User: The target is a periplasmic mercury ion-binding protein from Alphaproteobacteria, possibly just one domain, and the binder is a nanobody.

Target sequence: MAAPQQARIEVSELFCPSCPLIAAQAVKSIDSVEIIEGDYDQDAETIVFLVSFDDAVTNAEEIADAPFEYGYPGRVLEMLTGS

Starting nanobody: QVQLVESGGGLVRPGGSLRLSCAASGSIEDIDILGWYRQAPGKQRELVARIASDGGTDYADSVKGRFTISRDNAKNAVYLQMNSLKPEDTAVYYCNAIDHSDGLEAYWGQGTQVTVSS

Computed backbone of the complex, before any changes:
Amino acid sequence: MAAPQQARIEVSELFCPSCPLIAAQAVKSIDSVEIIEGDYDQDAETIVFLVSFDDAVTNAEEIADAPFEYGYPGRVLEMLTGS
Amino acid sequence: QVQLVESGGGLVRPGGSLRLSCAASGSIEDIDILGWYRQAPGKQRELVARIASDGGTDYADSVKGRFTISRDNAKNAVYLQMNSLKPEDTAVYYCNAIDHSDGLEAYWGQGTQVTVSS
Repeated sequence: MAAPQQARIEVSELFCPSCPLIAAQAVKSIDSVEIIEGDYDQDAETIVFLVSFDDAVTNAEEIADAPFEYGYPGRVLEMLTGS
Repeated sequence: QVQLVESGGGLVRPGGSLRLSCAASGSIEDIDILGWYRQAPGKQRELVARIASDGGTDYADSVKGRFTISRDNAKNAVYLQMNSLKPEDTAVYYCNAIDHSDGLEAYWGQGTQVTVSS
């Protein structure tokens, strides 16, 4: 019944047309993670994912680290909680 | 499944050149990103250069203008031309491939040593 945890995750160095798709696949590979929206900035070579996740299963830092395995730095921009 | 084997490493003096090759055991046509990373002793592995299937390239700032990545799909190979080598380029160089066509997978070679010393 409680809202899932949410975070904004920035993934950078998206130098190619397929790079945002690879980044999304890496993020979605983490258990419980759903991507609510993505804000792709081609000029900055970044995408910001708004994700939801179960904090009993994972955390925002683990989600942000997933793209790193594929050469894409990630970081948590902000944690979002229901008020 | 792709196996990657690097070659072309060695000892070279500062200002010299080397060409690294990475041979793939299978077709690289469907591989999205091919690249070179390096790891010096006591340091983290870092990106050197990478090339996408559409020909887009990305270089670390420290190698721009000196190194050139290329791929040859017909030969299933990726290359790194390294010019104007400096002692700080000394590292083990690894070939890397990223394929997302049937699930997201990353492949790594065993590495080849490059040593730049006077």

Where do they meet?

Advisor: The site spans target loop residues E13, F15, C16, P17, G71 and Y72, and helix residues S18, C19, I22, Q25, A26, E69 and Y70. The nanobody's CDR2 covers the F15 loop, CDR1 reaches I22, and CDR3 lies against the helices. Numbering is sequential along each chain, with no antibody scheme.

All structures and binding changes here are predicted, not measured. Each step makes substitutions in the reference, the best nanobody so far.

User: How does R50S change affinity for the target?

Advisor: It probably lowers it sharply. In CDR2, R50 forms a salt bridge with target E13, rests against F15 and hydrogen-bonds to the G71 backbone. The variant cannot be placed reliably, perhaps because serine lacks arginine's reach and charged head.

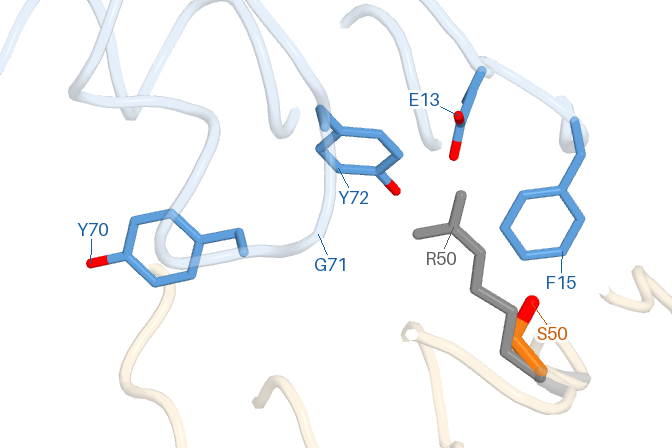
R50S laid onto the reference pose near target E13, F15 and G71, with the old side chain gray, the new one orange and target residues blue. Throughout, dashed lines are the polar contacts of just the one model drawn; the description keeps to bonds found in a majority of the models.

User: Do I33V and L104F together hurt binding?

Advisor: Yes, they are predicted to hurt badly. I33 in CDR1 bridges target F15 and I22, while L104 in CDR3 nestles among target I22, Q25, A26 and Y70. No dependable complex emerges. Valine may be too short or phenylalanine too bulky, but their effects cannot be separated.

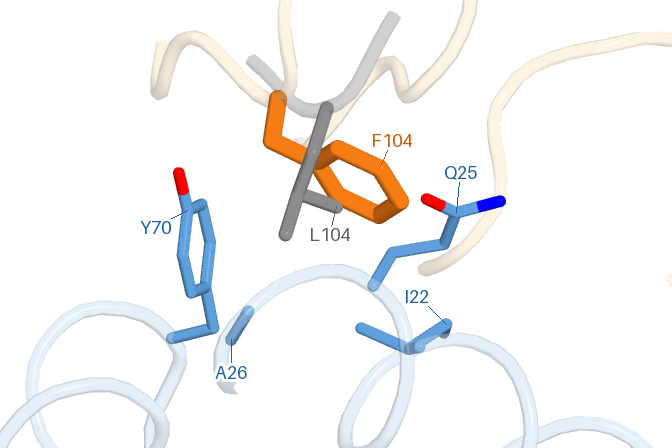
L104F beside target I22, Q25, A26 and Y70.

User: If D32N and I98M were made, would binding suffer?

Advisor: Yes, the predicted loss is large. D32 in CDR1 touches target I22, and I98 in CDR3 leans on target Y70. One substitution removes a charge and the other swaps a branched side chain for a flexible one. With the variant's position uncertain, neither can be singled out.

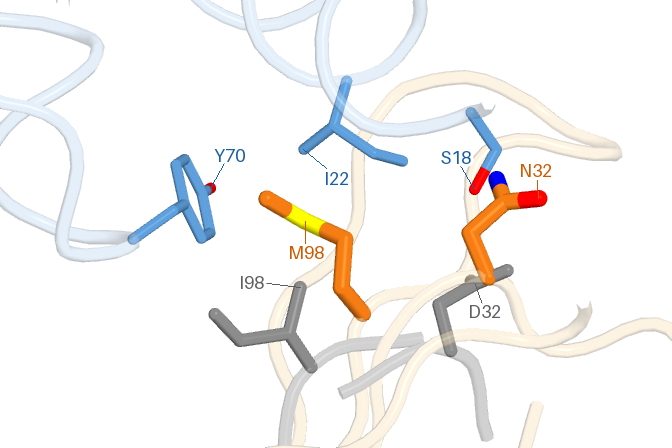
I98M and D32N near target S18, I22 and Y70.

User: Suppose I introduce I33L and L104D. What happens to binding?

Advisor: Predicted binding falls steeply, and no trustworthy arrangement appears. Leucine reshapes the side chain between target F15 and I22, while aspartate brings a charge to the largely nonpolar patch around target I22, A26 and Y70. Burying that charge could be costly, though I33L may contribute.

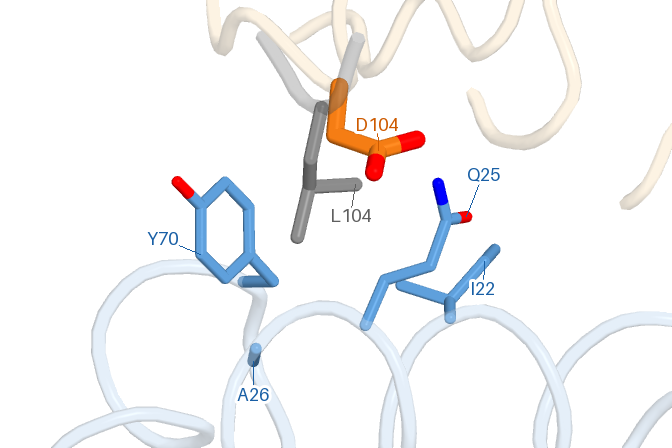
L104D laid onto the reference pose among target I22, Q25, A26 and Y70.

User: How do I98V and H100I change affinity?

Advisor: They probably leave it about unchanged. In CDR3, V98 keeps target Y70 and adds I22, while I100 keeps histidine's contact with target Q25 and adds L21 and I22. Binder D32 loses target I22. These branched side chains seem tolerated, but more contacts bring no clear benefit, so the reference stays.

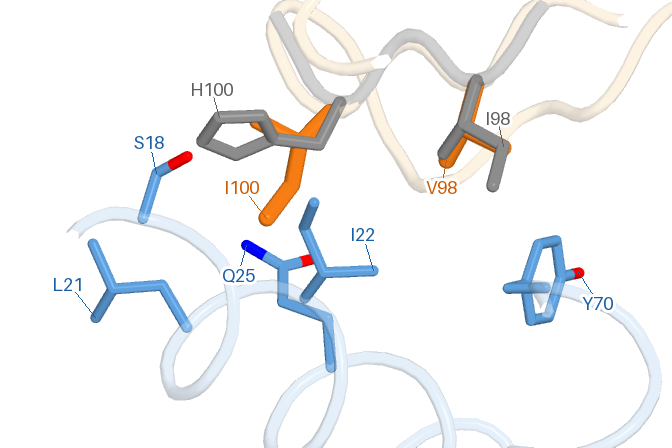
H100I and I98V near target L21, I22, Q25 and Y70.

User: Does E105M hurt binding?

Advisor: No, predicted binding is essentially unchanged. Glutamate and methionine both only graze target Y70 from CDR3, which may be why the charge matters little. The substitution is not kept.

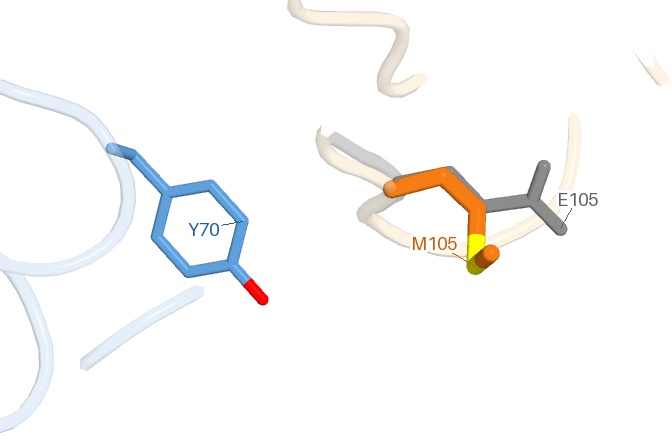
E105M beside target Y70.

User: If R50K and I98Y were made, would binding suffer?

Advisor: Yes, it is expected to suffer greatly, with no credible placement. Lysine keeps the positive charge facing target E13 but lacks arginine's broad hydrogen-bonding head for the G71 backbone. Tyrosine adds bulk against target Y70. Either could be responsible.

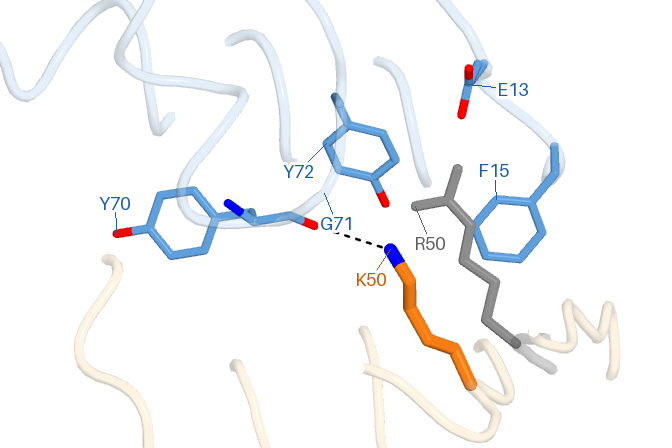
R50K near target E13, F15, Y70, G71 and Y72.

User: Say I introduce H100F. What happens?

Advisor: Predicted binding drops sharply. H100 rests against target Q25, and the variant finds no convincing fit. Since nonpolar isoleucine is tolerated here alongside I98V, the trouble may be phenylalanine's size and shape more than lost polarity.

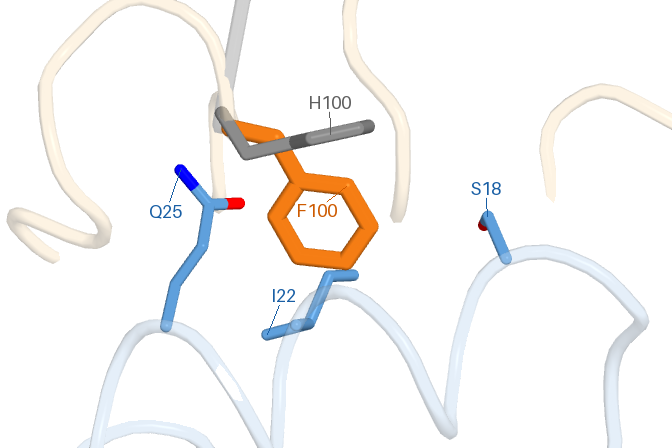
H100F laid onto the reference pose near target S18, I22 and Q25.

User: How does D58L change affinity?

Advisor: It probably raises it. D58 in CDR2 touches target F15 but sits close to the like charge of E13, whereas leucine fits against both. Binder R50 gives up its E13 salt bridge, settles against target G71 and gains a hydrogen bond to the Y70 backbone. Relieved repulsion and this rearrangement may both help in this setting. D58L enters the reference.

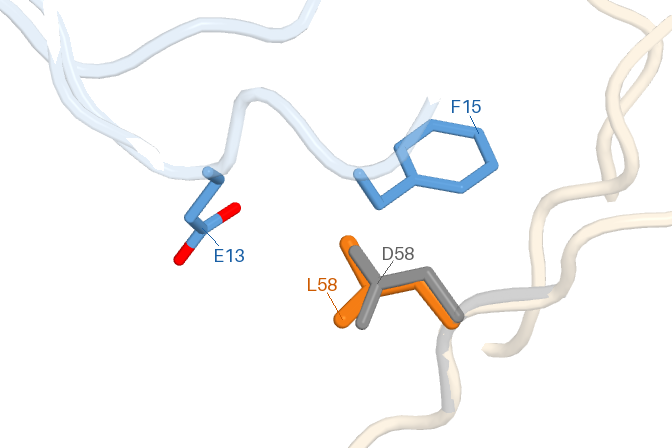
D58L beside target E13 and F15.

User: Do L104F and A106M hurt binding?

Advisor: Yes, they are predicted to hurt. F104 keeps target I22 and Q25 but loses A26 and Y70, while M106 in CDR3 touches Y70 as alanine does. Binder I98 also loses Y70, and R50 its packing against G71. Target I22 exchanges binder D32 for I33. The larger pair may disturb the fit around Y70.

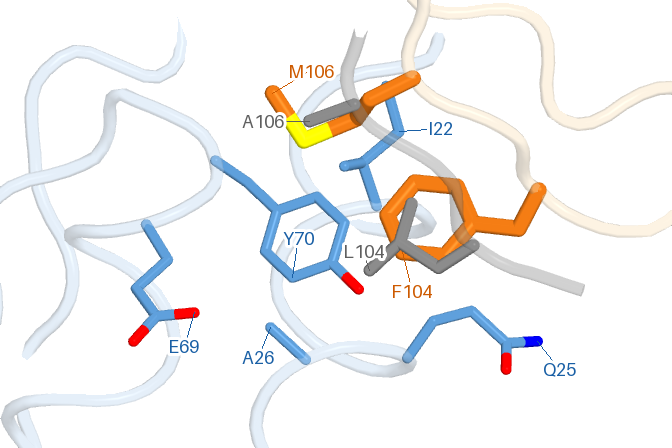
L104F and A106M near target I22, Q25, A26 and Y70.

User: If L58R and L104F were made, would binding suffer?

Advisor: Yes, heavily, by prediction. R58 keeps target F15 and forms a salt bridge with E45, but leaves E13. F104 again loses target A26 and Y70, this time reaching L21. Binder H100 loses target I22 and Q25, although I33 gains I22. The new salt bridge evidently cannot rescue the pair.

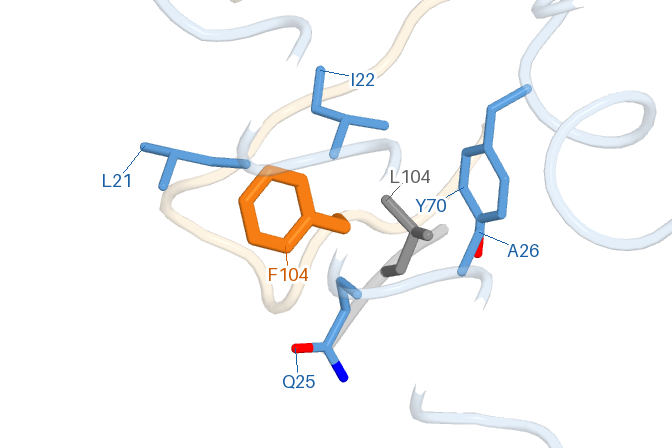
L104F among target L21, I22, Q25, A26 and Y70.

User: Suppose I introduce T57G and L58P. What happens?

Advisor: Predicted binding decreases. Binder position 57 only brushes target F15 either way, and P58 keeps F15 but loses E13. Glycine loosens a backbone and proline constrains it, so altered CDR2 geometry could also play a part.

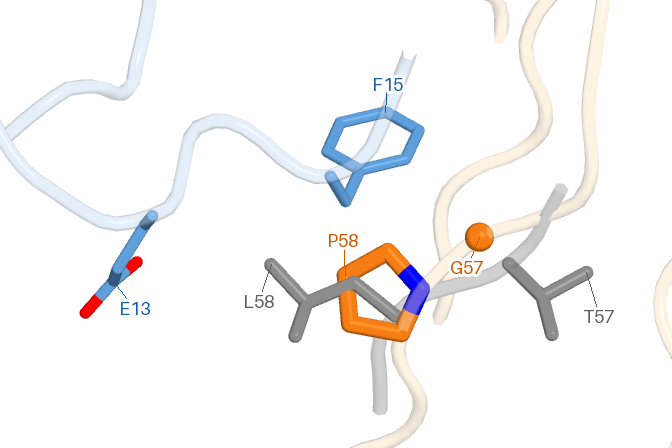
L58P and T57G near target E13 and F15.

User: How do G56S and G103H change affinity?

Advisor: They probably raise it. G56 in CDR2 hardly reaches target F15, while serine sits against F15 and C16. In CDR3, G103 has no lasting contact and histidine just skims target Q25. Target I22 trades binder D32 for I33. Serine plausibly fills a small gap, but the gain belongs to the pair, and both join the reference.

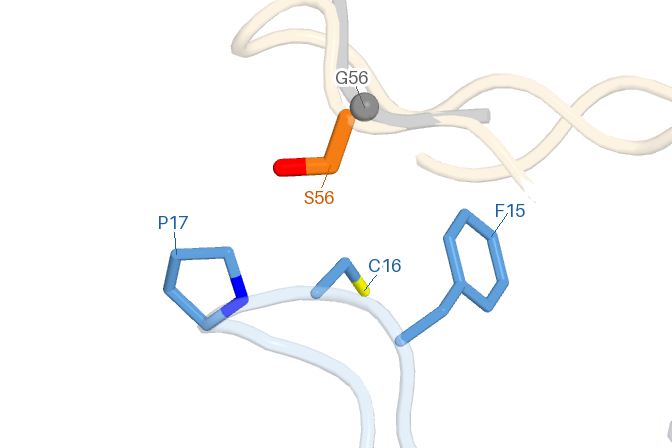
G56S beside target F15, C16 and P17.

User: Do D30Y and D32E hurt binding?

Advisor: No, they are predicted to help. In CDR1, D32 only grazes target S18, whereas the longer glutamate lies against it and forms a hydrogen bond. Binder position 30 makes no steady contact before or after. Extra reach is a likely explanation, though an indirect effect of Y30 is possible. Both carry forward.

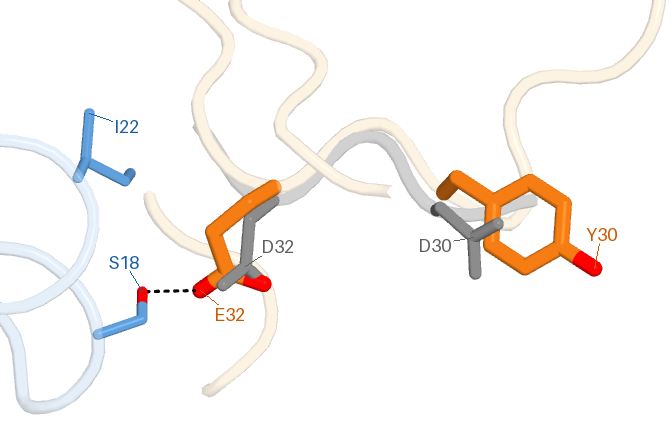
D32E and D30Y near target S18 and I22.

User: If I28V and L58D were made, would binding suffer?

Advisor: No, it is expected to hold roughly steady. Position 28 in CDR1 stays clear of the target. D58 again touches target F15 and sits near E13's like charge. Binder R50 regains its E13 salt bridge, losing the Y70 hydrogen bond and G71 packing, while H100 picks up target L21. The contacts do not explain why undoing D58L costs so little here; its benefit may depend on the other substitutions. The reference stays.

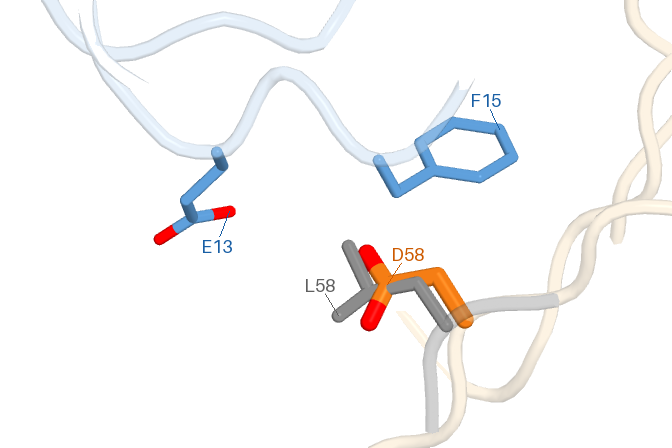
L58D beside target E13 and F15.

User: Say I introduce L58F and I98V. What happens?

Advisor: Predicted binding decreases. F58 still touches target E13 and F15, and V98 still touches target Y70, so the contacts offer no explanation. Valine is tolerated alongside H100I, which casts some suspicion on the bulky ring without isolating it.

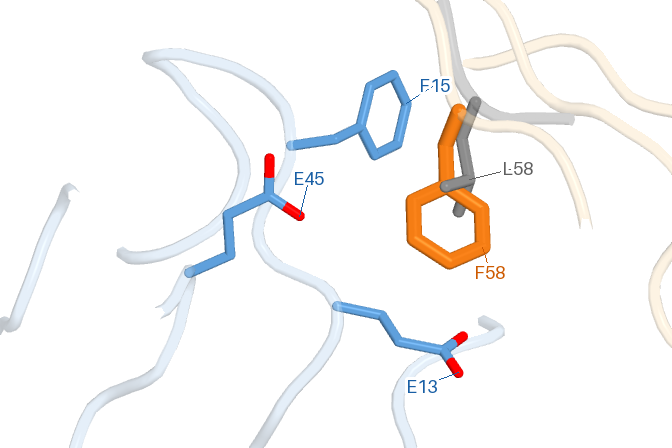
L58F near target E13, F15 and E45.

User: Which design comes out best overall?

Advisor: The one carrying D30Y, D32E, G56S, D58L and G103H. It is predicted to bind far better than the start, with a confidently modelled interface.

Final nanobody: QVQLVESGGGLVRPGGSLRLSCAASGSIEYIEILGWYRQAPGKQRELVARIASDGSTLYADSVKGRFTISRDNAKNAVYLQMNSLKPEDTAVYYCNAIDHSDHLEAYWGQGTQVTVSS

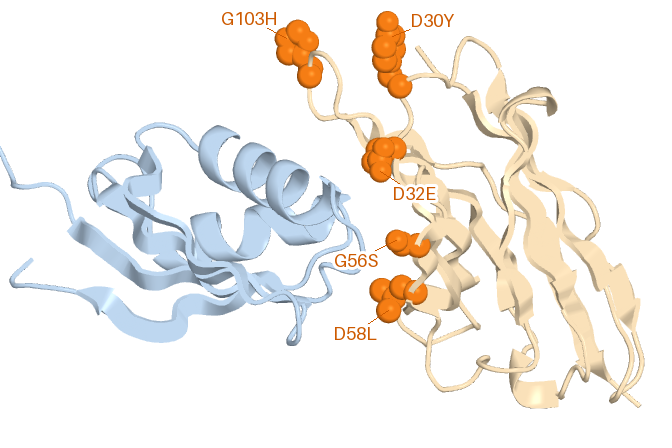
The final complex, with the target pale blue, the binder pale orange and side chains that differ from the start as orange spheres.

User: What does this target want from a binder?

Advisor: Around target F15, the predictions favor small and aliphatic side chains: binder I33 bridging to I22, A52 and S56 reaching C16, and L58 reaching E13, though aspartate at 58 can do about as well. Binder D54 rests against target P17. Arginine is favored at 50, where it hydrogen-bonds to the target's Y70 and G71 backbone, and glutamate at 32, where it reaches target S18.

On the helices, they favor binder L104 among target I22, Q25, A26 and Y70, with compact I98 and A106 against Y70. Binder H100 touches target I22 and hydrogen-bonds to Q25.

They disfavor replacing R50 or putting phenylalanine at 100. On evidence from paired substitutions only, they also argue against changing I33, phenylalanine or aspartate at 104, methionine or tyrosine at 98, and arginine, proline or phenylalanine at 58.